# Nanobody variants at the surface of an ABM domain protein

The starting design is a nanobody (VHH) modelled against an ABM domain-containing protein from Alphaproteobacteria.

Target: MAVSGDKDYADKPIGYYRLKERMLTEIITVLATSTLAPGVSEEEFVEASDQFQSDFVSKQPGVLRRELLRKESGGYLEIIQFRSAEDLADVLEKEKTSEACHAYLKKILMDDTNDSGLQTCASLATYP

Starting nanobody: QVQLVESGGGLVQAGGSLRLSCTASGRTSSLGVVAWFRQAPGKERDRVSAIRINFGITWYHDSVKGRFTISRDNAKNTVYLQMNSLKPEDTAVYYCAAGPSPRAVPSSDFKYWGQGTQVTVSS

Structure prediction before any mutation:
Amino acid sequence: MAVSGDKDYADKPIGYYRLKERMLTEIITVLATSTLAPGVSEEEFVEASDQFQSDFVSKQPGVLRRELLRKESGGYLEIIQFRSAEDLADVLEKEKTSEACHAYLKKILMDDTNDSGLQTCASLATYP
Amino acid sequence: QVQLVESGGGLVQAGGSLRLSCTASGRTSSLGVVAWFRQAPGKERDRVSAIRINFGITWYHDSVKGRFTISRDNAKNTVYLQMNSLKPEDTAVYYCAAGPSPRAVPSSDFKYWGQGTQVTVSS
């Protein structure tokens, strides 16, 4: 019987396995900033977001929470919380072929002067 | 893992044309967006154009709109930038970049980068 996993345990400090296990199970929060494309109203943006939620996001077991925010300073912030980094990768892959996702993204200005990009964070704690 | 290779750069007179190519190899099915960036000496890197691979949705910076065209050939894993009516201010190193998310916008969102190809437009 192959026991290669035992060798990995024996060759590495105990803290290595605790850290690795923690990283694999960490909840991931992604923050996506956006500005609306020219001529797009907030109502149209929210409608596209609702459709994206209904047609795609709600069907992704790896998405724990999604919220779309208007910033006081102007512009928008989307918060998406994923069960794990693996689930984030899976959802990103499926977004590529989602018509609802691309229809939503067409409402957003593609201009790097006003966008801090996608920020991926490990969620250290979540409070109800 | 994806590798990107640019080609087609060179020296051209103002008003001329060049076509840049960006060929992807490796796990190319993992890509959601491809973009062309450029950087002139002493300037920040700017996004010139982008294409969302699966639906062919394109974007252009205002400074190149109407003159540059981004296109794809998914069978060849290649993205092209056709640059017409070139101006001296288009002189820069042009980089092809790609990311797994169709959401990618600033250069920090792009995971894979080519080596760059020089475009020089003489007056």
């Amino acid at each position: 019987m192959a026991v290669s996993g035992d060798k990995d345990y024996a060759d590495k400090p105990i803290g290595y396995y605790r850290l690795k296990e923690r990283m694999l199970t960490e909840i991931i929060t992604v923050l996506a900033t956006s500005t609306l494309a020219p001529g797009v109203s907030e109502e149209e943006f929210v409608e596209a977001s609702d459709q994206f939620q209904s047609d795609f996001v709600s069907k992704q077991p790896g998405v724990l929470r999604r919220e779309l925010l208007r910033k006081e300073s102007g512009g928008y912030l989307e918060i998406i919380q994923f069960r794990s980094a693996e689930d984030l990768a899976d959802v990103l892959e499926k977004e590529k072929t989602s018509e609802a996702c691309h229809a939503y993204l067409k409402k957003i200005l593609m201009d790097d002067t006003n966008d801090s990009g996608l920020q991926t964070c490990a969620s250290l704690a979540t409070y109800p | 893992q994806v590798q990107l290779v640019e080609s087609g750069g060179g020296l051209v007179q103002a008003g001329g044309s060049l076509r840049l190519s960006c060929t992807a190899s490796g796990r190319t099915s993992s890509l959601g967006v491809v973009a062309w960036f450029r950087q002139a000496p002493g300037k920040e890197r700017d996004r010139v154009s982008a294409i969302r691979i699966n639906f062919g949705i394109t974007w252009y910076h205002d400074s190149v709109k109407g003159r540059f065209t981004i296109s794809r050939d998914n069978a060849k894993n290649t993205v092209y930038l056709q640059m017409n009516s070139l101006k001296p201010e288009d002189t820069a190193v042009y980089y092809c970049a790609a990311g797994p998310s169709p959401r990618a916008v600033p250069s920090s969102d792009f995971k894979y980068w080519g080596q760059g190809t020089q475009v020089t437009v003489s007056s």

Residues are numbered sequentially along each chain, not by an antibody scheme. All structures and effects on binding described here are computed, not measured.

The nanobody sits on a largely helical surface. CDR1 hydrogen-bonds through its backbone to target Lys96, and CDR2 covers the target from Lys96 to Met110. CDR3 lies across target Leu105, reaching Glu78 and Glu95 and the strand carrying Leu118. Mutations are always in the nanobody, and each variant is compared with the baseline, the best design up to that point.

## The CDR loops on the helical face

The first variant is Gly32→Ser/Arg52→Leu/Phe55→Leu. Gly32 grazes target Lys96, Arg52 lies on target His102, Leu105 and Met110, and Phe55 covers target Thr97, Ser98, Glu99 and His102. The result is a large predicted loss. No reliable pose emerges, and the three effects cannot be separated.

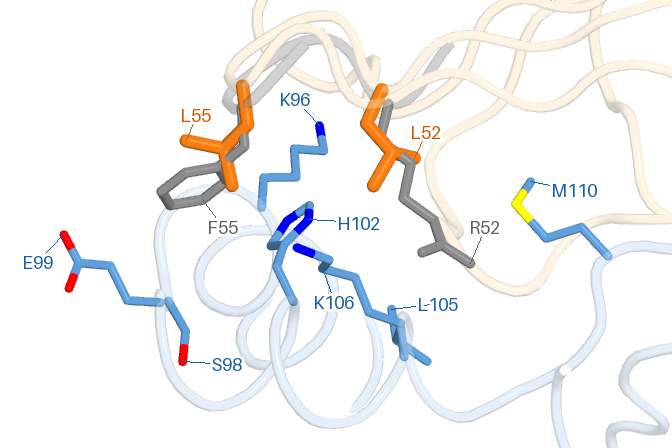
Phe55→Leu and Arg52→Leu overlaid on the baseline pose near target His102, Leu105 and Met110, with old side chains gray, new ones orange and target residues blue. In every panel, a dashed line is a polar contact in that particular model; only those that persist from model to model count as bonds in the text.

Ser108→Gly removes a CDR3 side chain that has no consistent target contact. It is predicted to weaken binding, and the pose becomes uncertain. Contacts do not explain this, though glycine may loosen the loop.

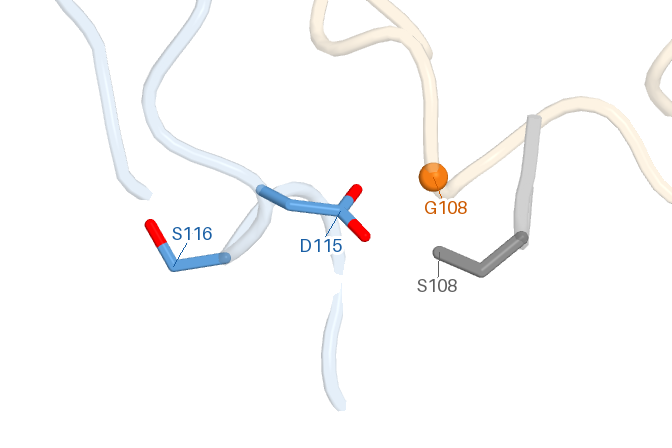
Ser108→Gly, shown with target Asp115 and Ser116.

Arg103→Glu reverses the charge of a residue that forms salt bridges with target Glu78 and Glu95 and rests on target Leu105 and Leu118. A large predicted loss follows, with no dependable pose. The two acidic target residues probably repel the new carboxylate.

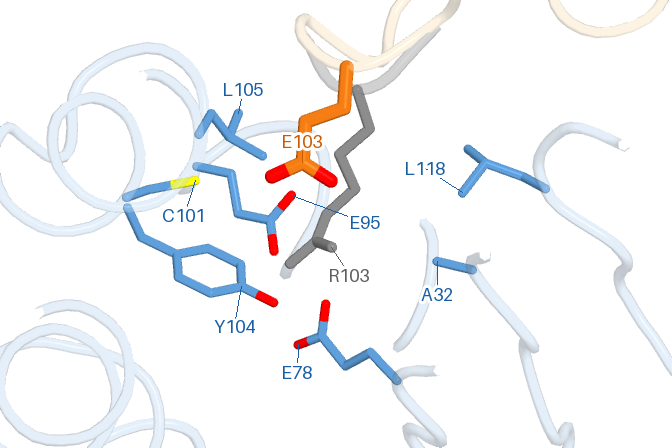
Arg103→Glu overlaid on the baseline pose, near target Glu78, Glu95, Leu105 and Leu118.

Ile57→Asp/Pro100→Arg/Arg103→Trp alters the same arginine, along with Ile57, which touches target His102 and Lys106, and Pro100, which skims target Lys96. This variant gives a predicted gain and becomes the baseline. Asp57 hydrogen-bonds to target His102, while Arg100 remains peripheral. Trp103 hydrogen-bonds to target Glu95 and lies against target Glu78, Tyr104, Leu105, Ile108 and Leu118. Its indole plausibly suits this partly hydrophobic site while still donating a hydrogen bond, although no mutation is tested alone.

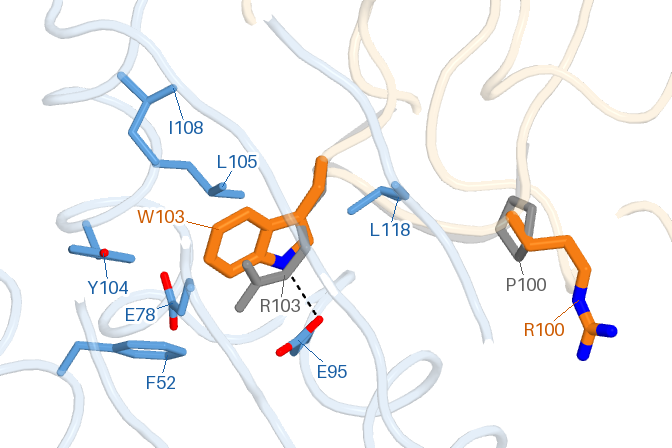
Arg103→Trp and Pro100→Arg, with target Glu95, Tyr104, Leu105, Ile108 and Leu118.

In Phe55→Ser/Pro106→His, the original ring at 55 covers target Lys96 to Ser98 and His102, and the proline rests on target Ser116 and Gly117. The pair is predicted to weaken binding greatly. The model finds no convincing pose; lost aromatic packing, an altered CDR3 shape or both could be responsible.

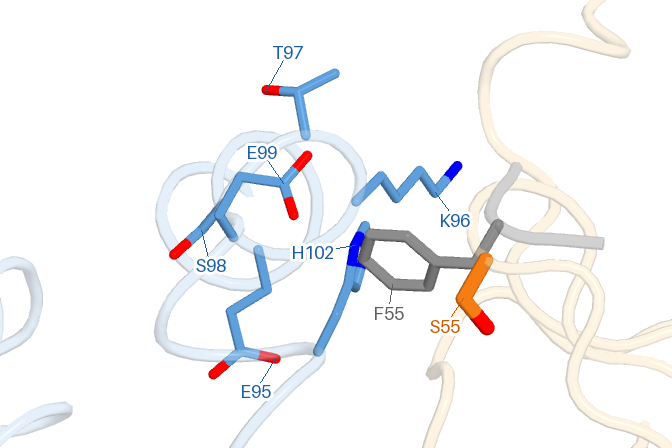
Phe55→Ser beside target Lys96, Thr97, Ser98 and His102.

Arg52→Leu/Asn54→Asp changes Arg52, now on target Leu105 and Met110, and Asn54, which touches target Lys96 and Thr97 and hydrogen-bonds to the Lys96 backbone. The predicted loss is large and the pose unresolved. Aspartate lacks asparagine's side-chain hydrogen-bond donor, which may matter here, but its effect is not isolated.

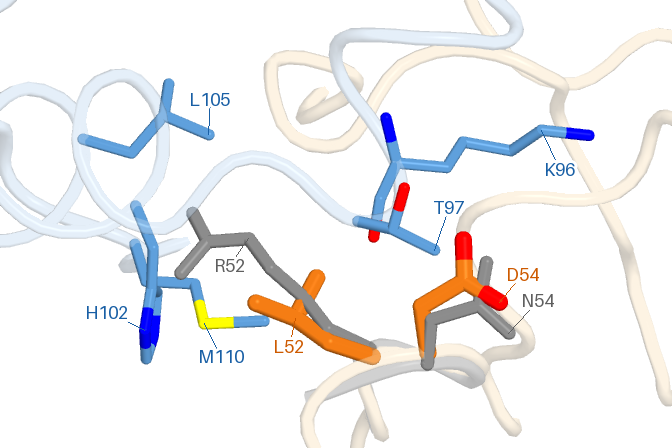
Arg52→Leu and Asn54→Asp overlaid on the baseline pose, near target Lys96, Thr97, Leu105 and Met110.

## Around target Lys96, Leu105 and Met110

Gly32→Ala/Val105→Arg enlarges a glycine at the edge of target Lys96 and a valine resting on target Met110. The combination yields a large predicted gain and is carried forward. Ala32 now sits against Lys96. Arg105 keeps the Met110 contact, hydrogen-bonds to the backbone of target Thr33 and forms a salt bridge with target Asp115. These additions apparently outweigh lost hydrogen bonds from nanobody Ser30, Arg47 and Asn54, though the credit cannot be divided between the mutations.

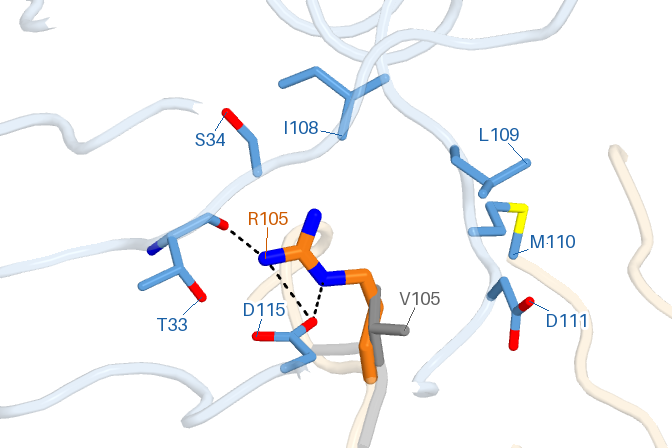
Val105→Arg with target Thr33, Ser34, Met110 and Asp115.

Pro102→Val replaces a CDR3 residue lying on target Glu95, Lys96 and Leu105. It is predicted to strengthen binding and joins the baseline. Valine touches the same residues, so the contacts offer no explanation; a better fit or a less constrained backbone is possible.

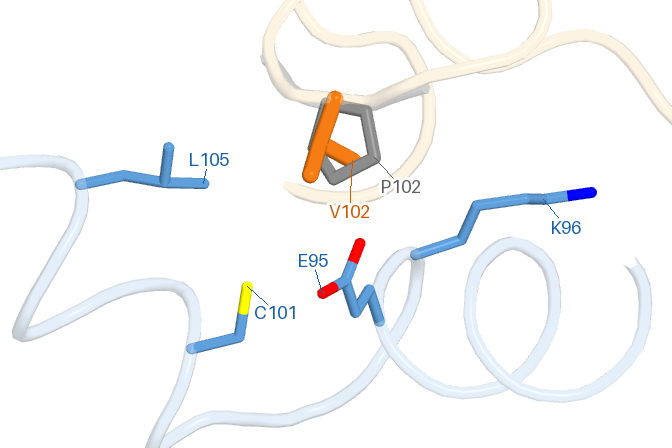
Pro102→Val against target Glu95, Lys96 and Leu105.

Arg52→Leu is next made alone, with the arginine still on target Leu105 and Met110. The outcome is a predicted gain, and the mutation is kept. Leu52 touches only target Leu105, which nanobody Trp59 now also reaches. Nanobody Phe55 and Trp103 pick up target Glu99 and Cys101, respectively, while the Arg105 salt bridge disappears. A compact nonpolar residue may let its neighbours settle closer. The earlier predicted losses involving Leu52 could thus reflect the accompanying mutations or the different baselines.

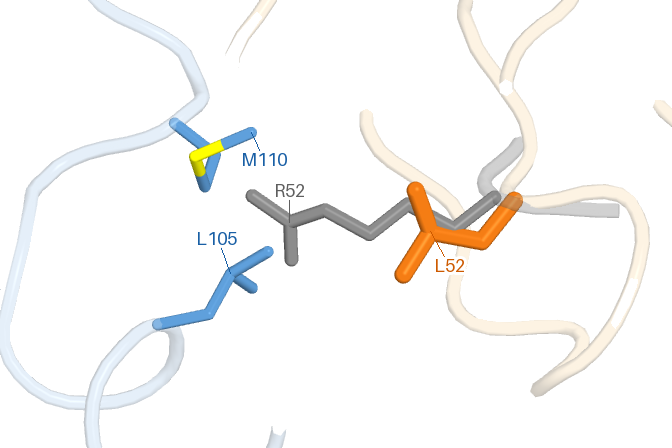
Arg52→Leu near target Leu105 and Met110.

Ser30→Gln lengthens a CDR1 residue that only brushes target Glu93 and Lys96. Predicted binding is essentially unchanged, and serine stays. Glutamine is equally marginal, suggesting that this side chain contributes little.

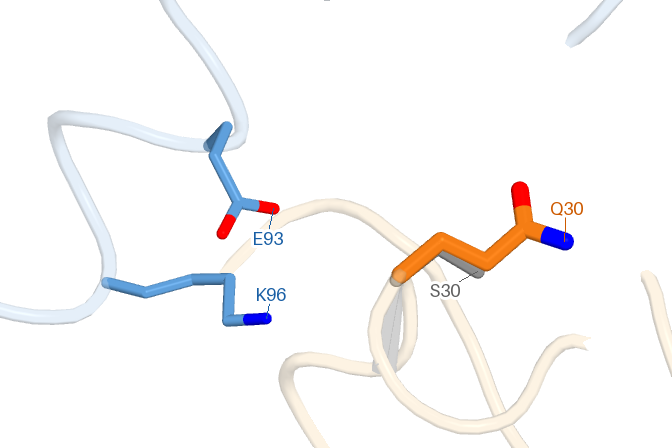
Ser30→Gln near target Glu93 and Lys96.

Arg105→Met replaces a residue that, in the current baseline, hydrogen-bonds to target Ser34 and the Thr33 backbone and lies along target Met110 and Ser116. This brings a large predicted loss. Methionine retains only the Met110 contact, and the backbone hydrogen bond from nanobody Leu31 to target Lys96 also goes. A long side chain seems insufficient without arginine's polar tip.

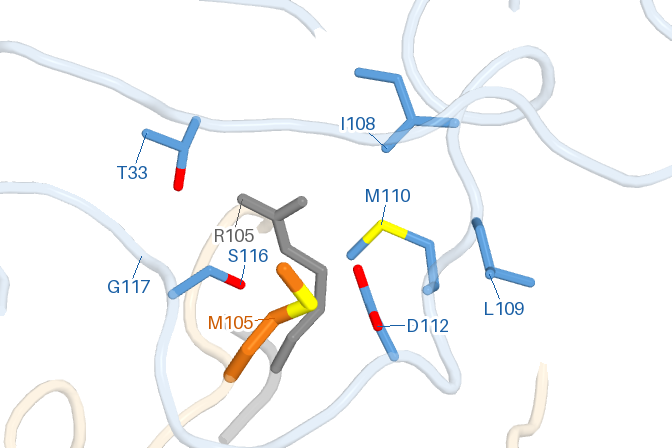
Arg105→Met with target Thr33, Met110 and Ser116.

## CDR2 and the surface around target His102

Ser30→Gly/Phe55→Leu/Asp57→Asn alters the peripheral serine, the ring spanning target Lys96 to Glu99 and His102, and the aspartate hydrogen-bonded to that histidine. The variant is predicted to weaken binding sharply. It has no trustworthy pose, and reduced packing at 55, lost charge at 57 or added CDR1 flexibility could each contribute.

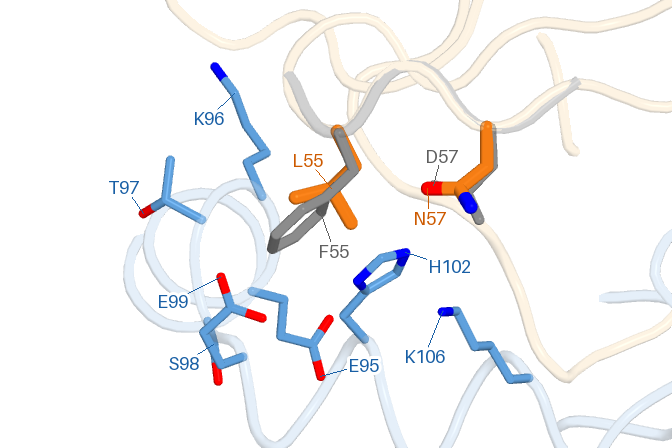
Phe55→Leu and Asp57→Asn overlaid on the baseline pose, near target Lys96, Glu99 and His102.

Phe55→Tyr adds a hydroxyl to that same ring. The prediction is about level with the baseline, which keeps phenylalanine. Tyrosine preserves most of the packing and hydrogen-bonds to the backbone of target Glu95, Thr97 and Ser98. Those bonds may merely repay the cost of removing water from the hydroxyl.

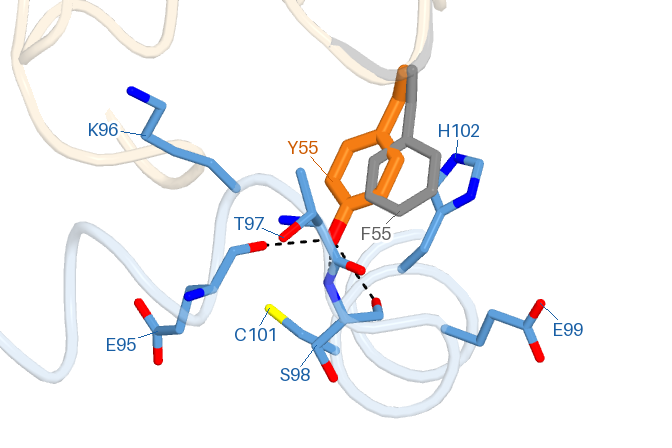
Phe55→Tyr with target Glu95, Thr97, Ser98 and His102.

Leu52→Ile/Phe55→Ser/Ala104→Met changes the ring again, together with the leucine on target Leu105 and an alanine at the fringe of target Met110 and Leu118. A large predicted loss results, without a credible pose. Every variant lacking an aromatic residue at 55 has fared this way, although each carries other mutations.

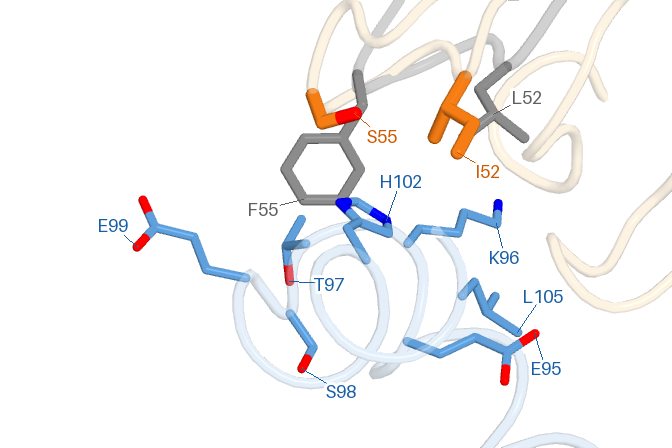
Phe55→Ser and Leu52→Ile near target Lys96, His102 and Leu105.

## CDR3 and its flanking contacts

Arg105→Phe puts a ring in place of the arginine that bonds to target Thr33 and Ser34 and touches target Met110 and Ser116. It is predicted to weaken binding substantially. Phenylalanine keeps the packing but forms neither hydrogen bond, and nanobody Leu31 again loses its bond to target Lys96. As with methionine, nonpolar bulk appears unable to replace the guanidinium group.

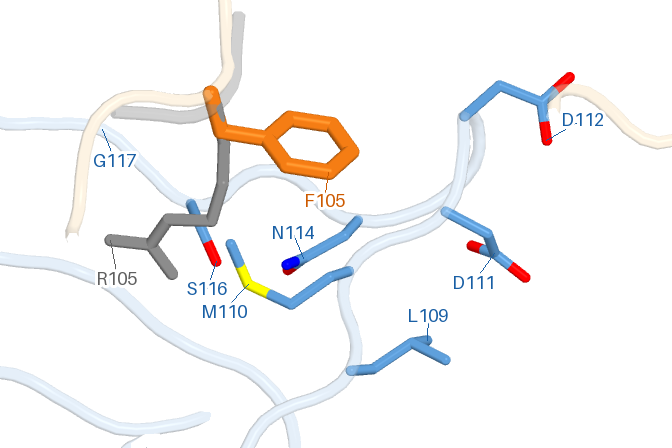
Arg105→Phe with target Met110 and Ser116.

Pro106→Tyr replaces the proline lying on target Thr113, Ser116 and Gly117. The change gives a predicted loss. Tyrosine spreads across the target from Thr113 to Gly117, and nanobody Lys65 gains a salt bridge with target Asp111. However, nanobody Arg105 lets go of target Ser34 and Ser116, suggesting that proline helps position its neighbour.

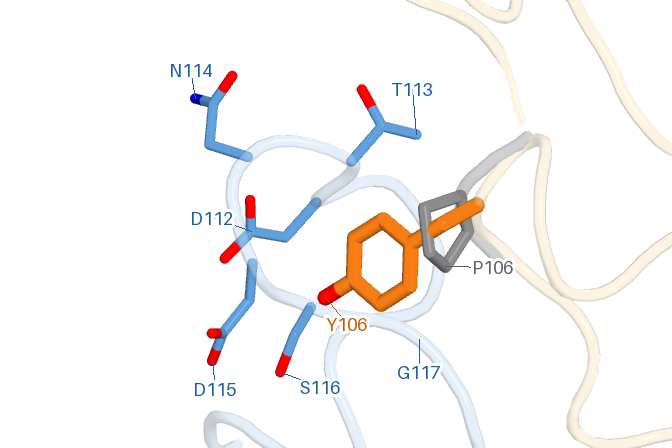
Pro106→Tyr along target Thr113 to Gly117.

Leu31→Glu/Arg100→Tyr/Val102→Glu involves Leu31, whose backbone bonds to target Lys96, Arg100, which touches target Leu92, and Val102, which lies on target Glu95, Lys96 and Leu105. The predicted loss is large. Glu31 keeps the backbone bond, Tyr100 makes only glancing contact, and Glu102 retains just target Leu105. Nanobody Trp103 also loses its hydrogen bond to target Glu95. Placing a carboxylate near that glutamate is a plausible cause, though not separately tested.

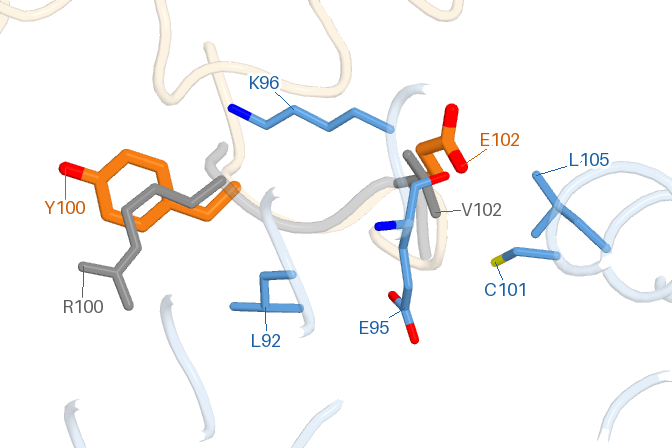
Val102→Glu and Arg100→Tyr near target Leu92, Glu95, Lys96 and Leu105.

## The resulting interface

The best design carries Gly32→Ala/Arg52→Leu/Ile57→Asp/Pro100→Arg/Pro102→Val/Arg103→Trp/Val105→Arg. It shows a large predicted gain over the start, and its interface is modelled with confidence.

Final nanobody: QVQLVESGGGLVQAGGSLRLSCTASGRTSSLAVVAWFRQAPGKERDRVSAILINFGDTWYHDSVKGRFTISRDNAKNTVYLQMNSLKPEDTAVYYCAAGRSVWARPSSDFKYWGQGTQVTVSS

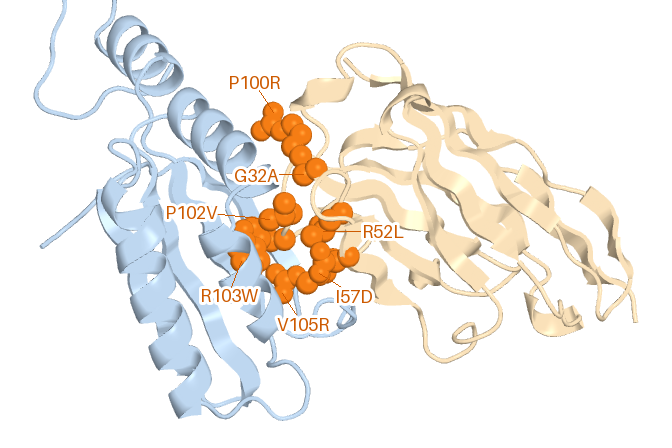
The final complex, with the target pale blue, the nanobody pale orange and side chains that differ from the start as orange spheres.

The predictions favor a nonpolar cluster around target Leu105, made of compact residues at nanobody positions 52 and 102 and tryptophans at 59 and 103. At its edges they favor specific polar contacts: Trp103 to target Glu95, Asp57 to target His102, and the CDR1 backbone to target Lys96, beside Ala32. Trp103, Asp57 and Ala32 are supported only as parts of combinations, and Trp59 is never varied. Nanobody position 55 appears to need an aromatic ring, either phenylalanine or tyrosine. Position 105 has the clearest preference, for an arginine that can hydrogen-bond to target Thr33 and Ser34, with proline next to it at 106.

The predictions disfavor acidic side chains facing target Glu78 and Glu95, nonpolar replacements for nanobody Arg105, a bulky ring at 106 and glycine at 108. Extra contacts alone do not ensure a predicted gain, especially when they disturb those already in place.